Interviewer: A histidine in the middle of a histidine-rich loop marks this site on a cupin domain-containing protein from Chloroflexota.

The target is: MTTFKYAQLPVTEVSPDMRRRLVHTDHIMLVIVDLDGPSTAVPLHQHPHEQISYIVEGEVNFVIGDGAERAVDRVGPGDAVVVPPDAPHTVEVLTESARVIDCFYPIREDFL

The starting 63-residue minibinder is: MAARDGFFSREERQRQMREYLARFDARSVRKILARARRKLRARRGGEPTEDEVLDFLYNELFP

Modelled complex:
Amino acid sequence: MTTFKYAQLPVTEVSPDMRRRLVHTDHIMLVIVDLDGPSTAVPLHQHPHEQISYIVEGEVNFVIGDGAERAVDRVGPGDAVVVPPDAPHTVEVLTESARVIDCFYPIREDFL
Amino acid sequence: MAARDGFFSREERQRQMREYLARFDARSVRKILARARRKLRARRGGEPTEDEVLDFLYNELFP
């Protein structure tokens, strides 16, 4: 059994308004993302990793797709979003802060 | 303009990345860039170009 205590997880300040904490196996990564808001959405981005995003706190507009296929959904605590491989996506934070848990398969090696 | 490897061209991705970085003060931007350069040096060797750093950040910063 390997336990990771939240208070002891290293924090990466990705930018002044975004911090992340990571826990991962060889294959699955869990990322705790803390976002400051309200804010304009970050750049629309994509990756081959499968993603499930779970909203822990706050409310966000979750955006998937671009152009005519763009979809937006307002999500809050308890809601989950599935992001298919290579789907363009972003979030816009609607509250003063938000916490999102992102699960990835395979792991995001670019985060390490 | 080769958008076939992604939904935006390289130029558009870099423009969006510069626009995102413009939200922050110069010290914060230097920290973000320094972290990206350290990772790129460790993975590739040599000193990365500004374009390589922006490409890396676009992919690495966001979940």
């Amino acid at each position: 059994m390997t336990t990771f205590k939240y208070a002891q997880l290293p924090v990466t300040e990705v930018s002044p308004d975004m911090r992340r904490r990571l826990v991962h196996t060889d294959h699955i990564m869990l990322v705790i993302v803390d976002l400051d808001g309200p804010s304009t959405a970050v750049p629309l981005h994509q990756h081959p990793h499968e993603q499930i995003s779970y909203i822990v706190e706050g409310e966000v507009n979750f955006v998937i797709g671009d152009g005519a296929e763009r979809a937006v959904d307002r999500v809050g605590p308890g809601d989950a979003v599935v992001v298919p491989p290579d789907a363009p996506h972003t979030v816009e934070v609607l509250t003063e802060s938000a916490r999102v848990i992102d699960c990835f398969y395979p792991i995001r090696e670019d985060f390490l | 303009m080769a958008a076939r490897d992604g939904f935006f061209s390289r130029e558009e991705r870099q423009r969006q990345m510069r626009e995102y970085l413009a939200r922050f003060d110069a010290r914060s931007v230097r920290k973000i860039l320094a972290r990206a350069r350290r990772k790129l040096r460790a993975r590739r060797g040599g000193e990365p170009t500004e374009d390589e750093v922006l490409d890396f950040l676009y992919n690495e910063l966001f979940p």

What meets that histidine?

Designer: Binder Y58 and F62 both lie against it, at target H45. These structures and all the outcomes are computed, with no binding measured.

Interviewer: The first candidate is I32→R + F62→K. Binder I32 touches target S15, while F62, in the tail, contacts target M18, V42, P43 and H45.

Designer: It scores far below the start. No reliable pose emerges, though a charge probably suits either hydrophobic position poorly.

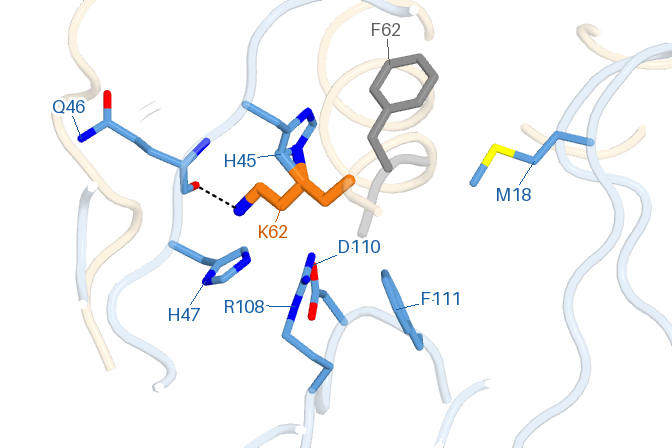
F62→K near target M18, H45 and R108, with the old side chain gray, the new one orange and target residues blue. The close-ups each come from a single predicted structure, whose polar contacts are dashed; the discussion ignores those that don't recur across predictions.

Interviewer: What about R23→G + E60→R? Binder R23 hydrogen-bonds to the backbone of target T40 and A41, and E60 forms a salt bridge with target R20.

Designer: Predicted binding is reduced, and the pose is uncertain. Glycine may loosen the first helix, or the new arginine may repel target R20.

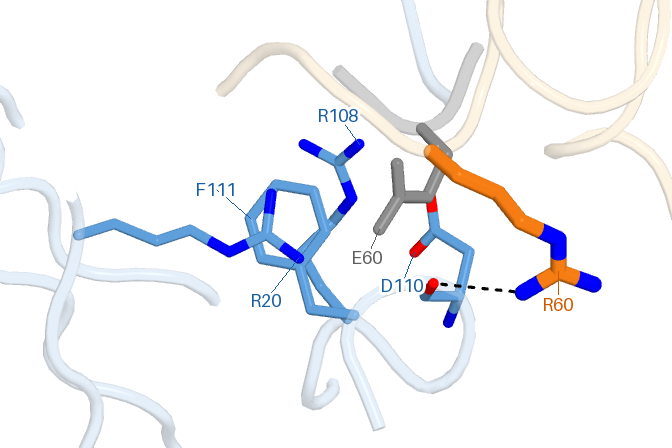
E60→R near target R20, R108, D110 and F111.

Interviewer: And N59→G + E60→F? These third-helix residues bond through their backbones to target R108 and R20 respectively, and E60 also touches target D110.

Designer: The modelled interface improves, making this the best design so far. Both backbone bonds survive, F60 meets target F111, and binder R35 gains a bond to target E13's backbone. Aromatic packing may outweigh the lost salt bridge, though glycine could contribute too.

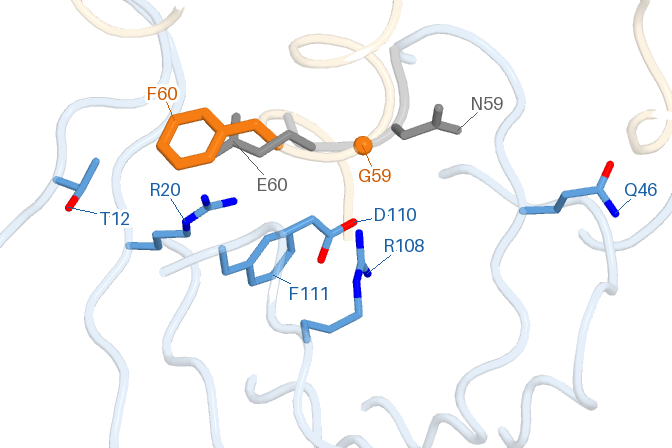
N59→G + E60→F near target R20, R108, D110 and F111.

Interviewer: With those carried forward, what does A2→P do? Binder A2 has no lasting target contact.

Designer: Predicted binding is essentially unchanged, so it is not kept. Proline also stays clear of the target, and binder F7 loses its packing against target Q46 at no evident cost.

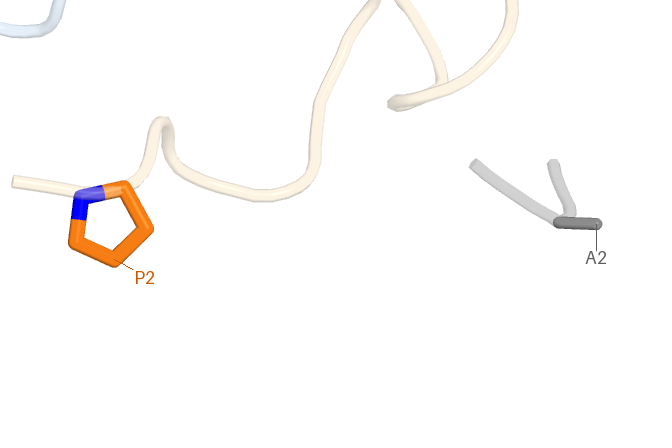
A2→P, with the old binder laid onto the new pose and no target residue close enough to draw.

Interviewer: Next is Q16→I + G59→R. Binder Q16, in the first helix, rests against target P43, and G59 has the backbone bond to target R108.

Designer: This is predicted to bind worse. I16 still reaches P43, but R59 only grazes target R108 and D110, and the bond is gone. A long cation may sit poorly beside R108, though the mutations are not separated.

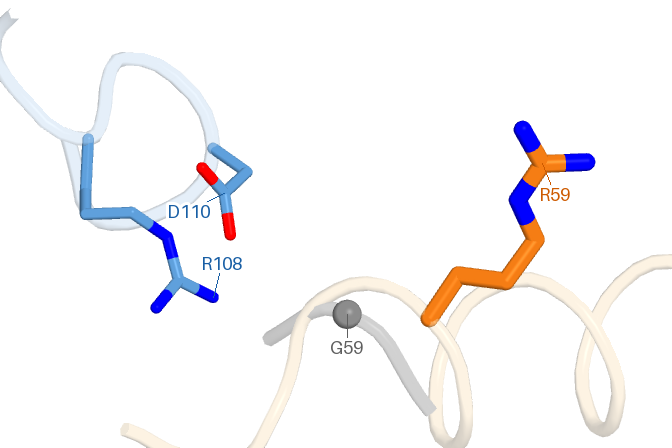
G59→R near target R108 and D110.

Interviewer: How about Q16→V + R43→F? Besides Q16's contact with target P43, this involves R43, which bonds from the binder's second helix to target L112's backbone.

Designer: The modelled interface deteriorates sharply. Valine keeps the P43 contact, but F43 finds no steady partner, and binder F60 leaves target F111. Phenylalanine cannot donate arginine's hydrogen bond, which may explain part of the drop.

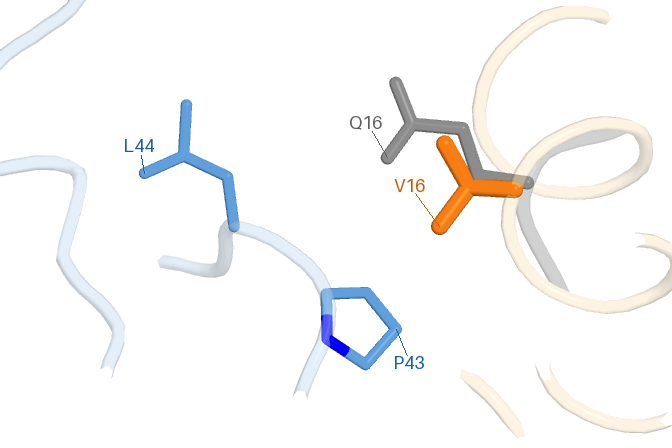
Q16→V near target P43 and L44.

Interviewer: Then R23→L + L61→F? Binder R23 bonds to the backbone of target T40 and A41, and L61 touches target V14.

Designer: It scores far below the best design so far. F61 still meets V14, but L23 loses hold, while binder Q16 and Y20 slip from target P43 and S15. The first helix may need arginine's tether, or the larger ring may displace it.

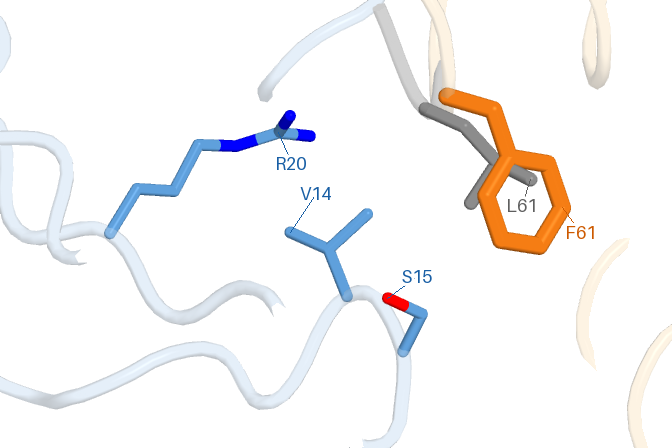
L61→F near target V14, S15 and R20.

Interviewer: What about F62→I alone? The binder's ring lies against target V42, P43 and H45.

Designer: Predicted binding is reduced. Isoleucine reaches the same residues, but binder P63 loses its backbone bond to target H89. Hydrophobicity seems insufficient here; a flat ring probably fits beside the histidine better and positions the tail.

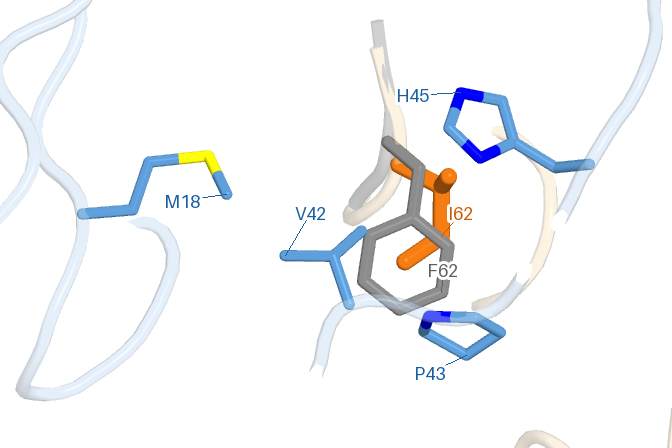
F62→I near target M18, V42, P43 and H45.

Interviewer: And R35→E + F62→Q? Binder R35 bonds to the backbone of target E13 and V14, and F62 occupies that patch beside target H45.

Designer: The candidate scores below the best design so far. E35 has no stable contact, plausibly because glutamate cannot donate to backbone carbonyls. Q62 keeps H45 and bonds to target R20 and R108, but gives up packing with target V42 and P43.

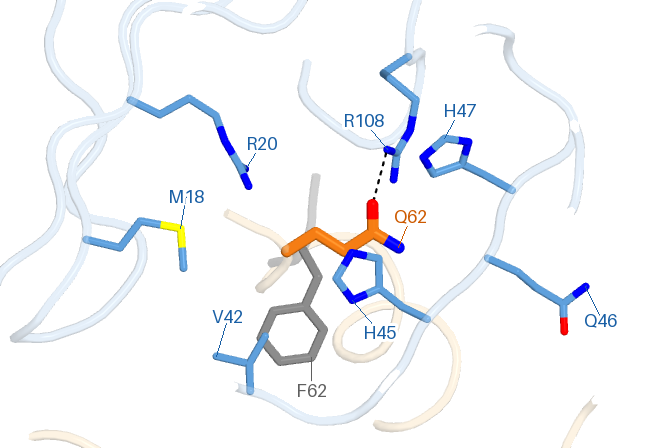
F62→Q near target R20, V42, H45 and R108.

Interviewer: What happens with G6→N + L61→K? Binder G6 just brushes target Q46, while L61 rests on target V14.

Designer: It is predicted to bind much worse, with no dependable pose. Lysine may be unwelcome between target V14 and the positive R20, but losing glycine's flexibility could also matter.

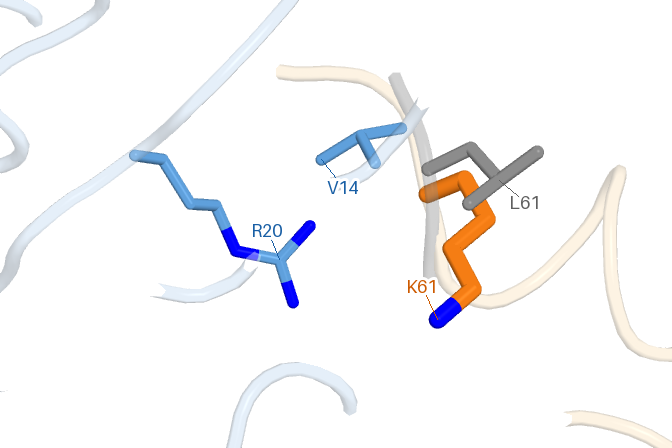
L61→K near target V14 and R20.

Interviewer: Now Y58→H + F62→I. Both binder rings contact target P43 and H45, and Y58 also bonds to target L44's backbone.

Designer: The modelled interface deteriorates greatly. I62 retains its neighbours, but H58 only skims that loop. The drop exceeds that of F62→I alone, suggesting that tyrosine's reach and hydroxyl matter.

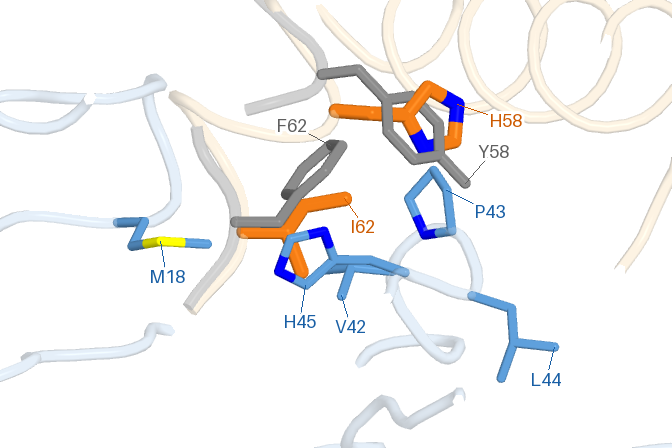
Y58→H + F62→I near target V42, P43, L44 and H45.

Interviewer: What of F8→Y + R35→P? Binder F8 touches target L44, and R35 holds the backbone of target E13 and V14.

Designer: Predicted binding is greatly reduced. Y8 keeps the L44 contact, whereas P35 makes no lasting one. Proline removes the hydrogen bonds and may kink the second helix, making it the likelier cause.

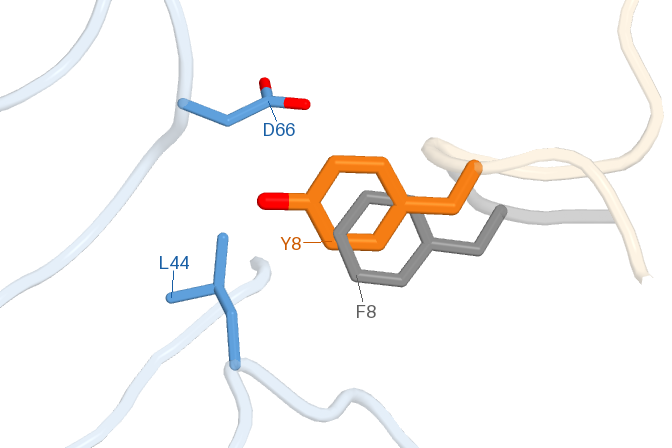
F8→Y near target L44 and D66.

Interviewer: And Q16→Y + R43→L, where binder Q16 meets target P43 and R43 bonds to target L112?

Designer: That scores far below the best design so far. Y16 still touches P43, while L43 has no steady partner. The missing arginine bond is again a suspect, although a bulky tyrosine could share the blame.

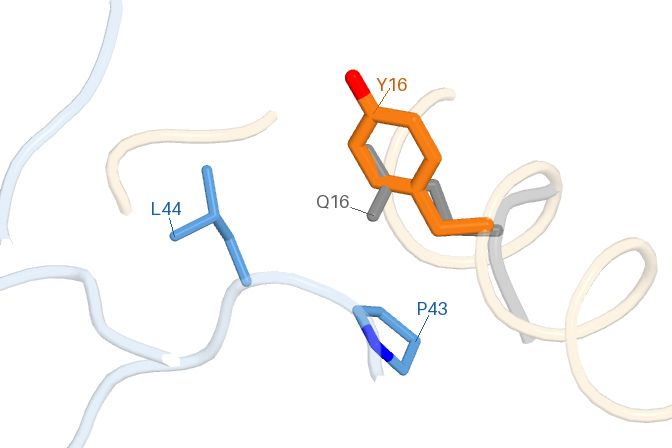
Q16→Y near target P43 and L44.

Interviewer: Next comes R43→P + P63→K. Binder R43 holds target L112, and P63, the last residue, bonds through its backbone to target H47, H89 and R108.

Designer: It is predicted to bind far worse. K63 gains a salt bridge with target D102, but binder P43 makes no steady contact and F62 loses its bond to R108. The new bridge apparently cannot offset those losses or a distorted helix.

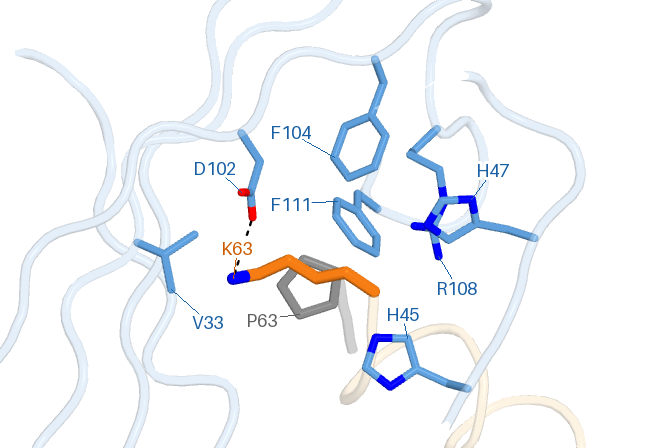
P63→K near target V33, H45, H47, D102 and R108.

Interviewer: What about F24→N by itself? This binder loop residue covers target S15, P16 and D17.

Designer: Predicted binding is sharply reduced. Asparagine scarcely reaches P16, and binder Q16 and Y20 lose packing with target P43 and S15. The broad ring probably covers this turn and steadies the neighbouring helix.

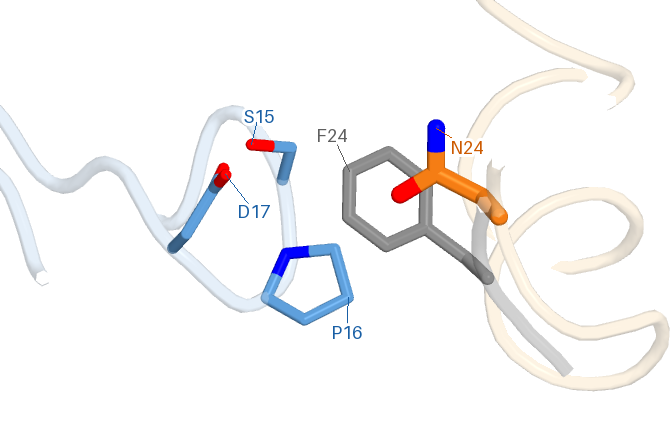
F24→N near target S15, P16 and D17.

Interviewer: And F7→Y + Y20→F? Binder F7 contacts target Q46 and P88, while Y20 hydrogen-bonds to target S15 and D17.

Designer: The modelled interface deteriorates. Y7 keeps P88 and a backbone bond to Q46, but no longer packs against Q46. F20 retains its packing without the hydrogen bonds, so the missing hydroxyl is a plausible cause.

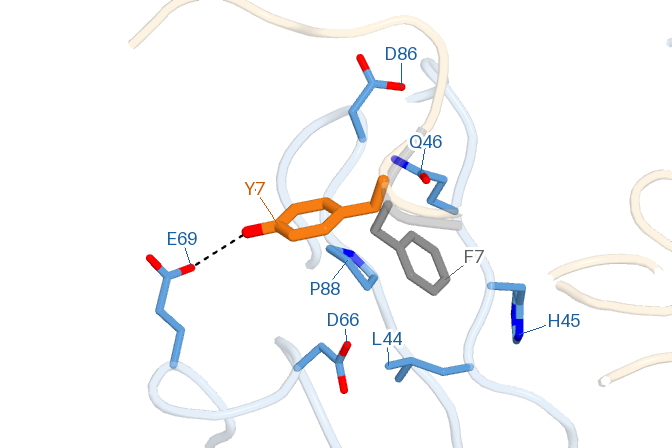
F7→Y near target Q46, D86 and P88.

Interviewer: How does F24→E + L61→F fare? Binder F24 covers target S15, P16 and D17, and L61 touches target V14.

Designer: It scores far below the best design so far, and its placement is unreliable. Glutamate removes the ring and could repel D17, though F61 may also contribute.

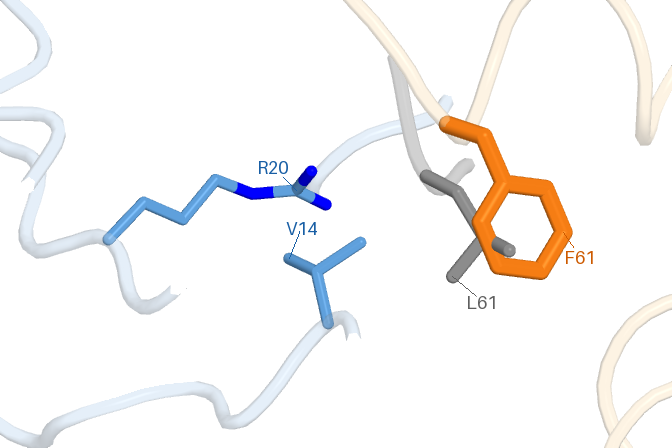
L61→F near target V14 and R20.

Interviewer: What about A3→S + D25→E? Neither binder residue has a steady target contact.

Designer: Predicted binding is improved, and this becomes the best design so far. Neither new residue makes a lasting contact either, so the contacts do not explain the gain.

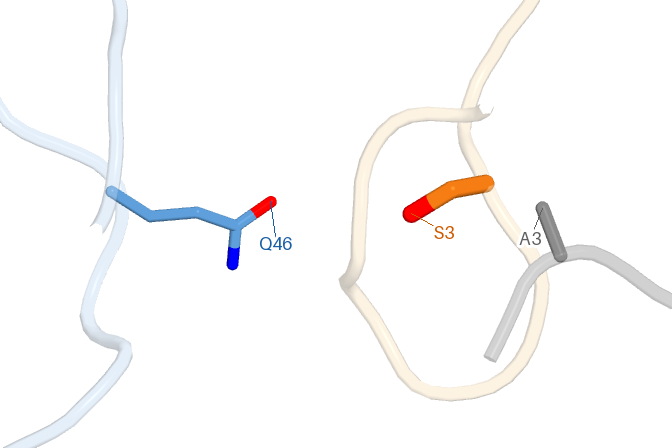
A3→S near target Q46, with the old binder laid onto the new pose.

Interviewer: Building on that, M17→V? Binder M17 sits in the first helix, with no lasting target contact.

Designer: It scores above the best design so far and is kept. Valine has no steady contact, but binder F8 gains target H45, and Q16 and K39 gain bonds to the backbone of target L44 and L112. Binder L61 and F62 let go of target V14 and V42. The smaller side chain may let the helices settle differently.

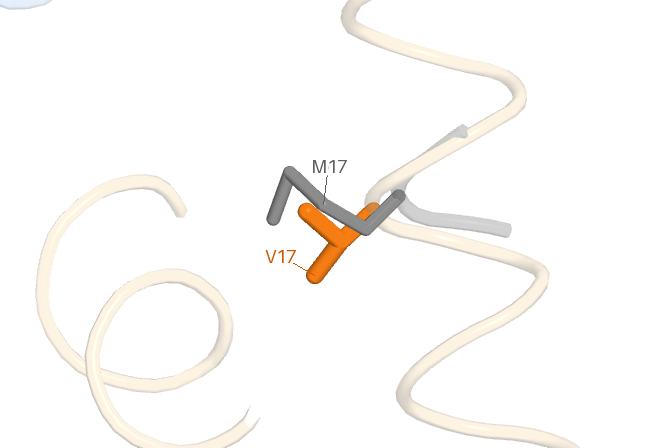
M17→V, with no target residue close enough to draw.

Interviewer: Which design is best overall?

Designer: That one, carrying A3→S + M17→V + D25→E + N59→G + E60→F. It is predicted to bind far better than the start, with a confidently modelled interface.

Its sequence is: MASRDGFFSREERQRQVREYLARFEARSVRKILARARRKLRARRGGEPTEDEVLDFLYGFLFP

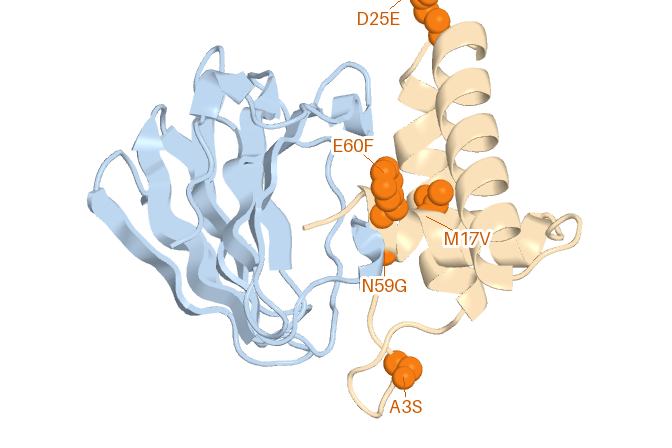
The whole final complex, with the target pale blue, the binder pale orange and side chains that differ from the start as orange spheres.

Interviewer: So what does this target want from a binder?

Designer: The predictions favor aromatic rings against its loops: binder F62 and Y58 at target H45, and binder F24 over target S15 to D17. Single mutations support F62 and F24 most directly. Binder F8 lies along target L44 to Q46, and F60, introduced with G59, meets target F111.

They also favor hydrogen-bond donors around the edge: binder Y20 at target S15, Q16 at target L44, R23 beside target D17, R35 at target E13 and V14, and R43 at target E109 and L112, although that evidence comes from paired mutations. The binder's backbone at 59, 60, 62 and 63 should stay within bonding reach of target R20, H47, H89 and R108.

They argue against replacing the rings at binder 24, 58 and 62, trading those arginines for nonpolar or acidic residues, putting proline in the second helix, or adding positive charge at binder 59 to 62, near the target's own arginines.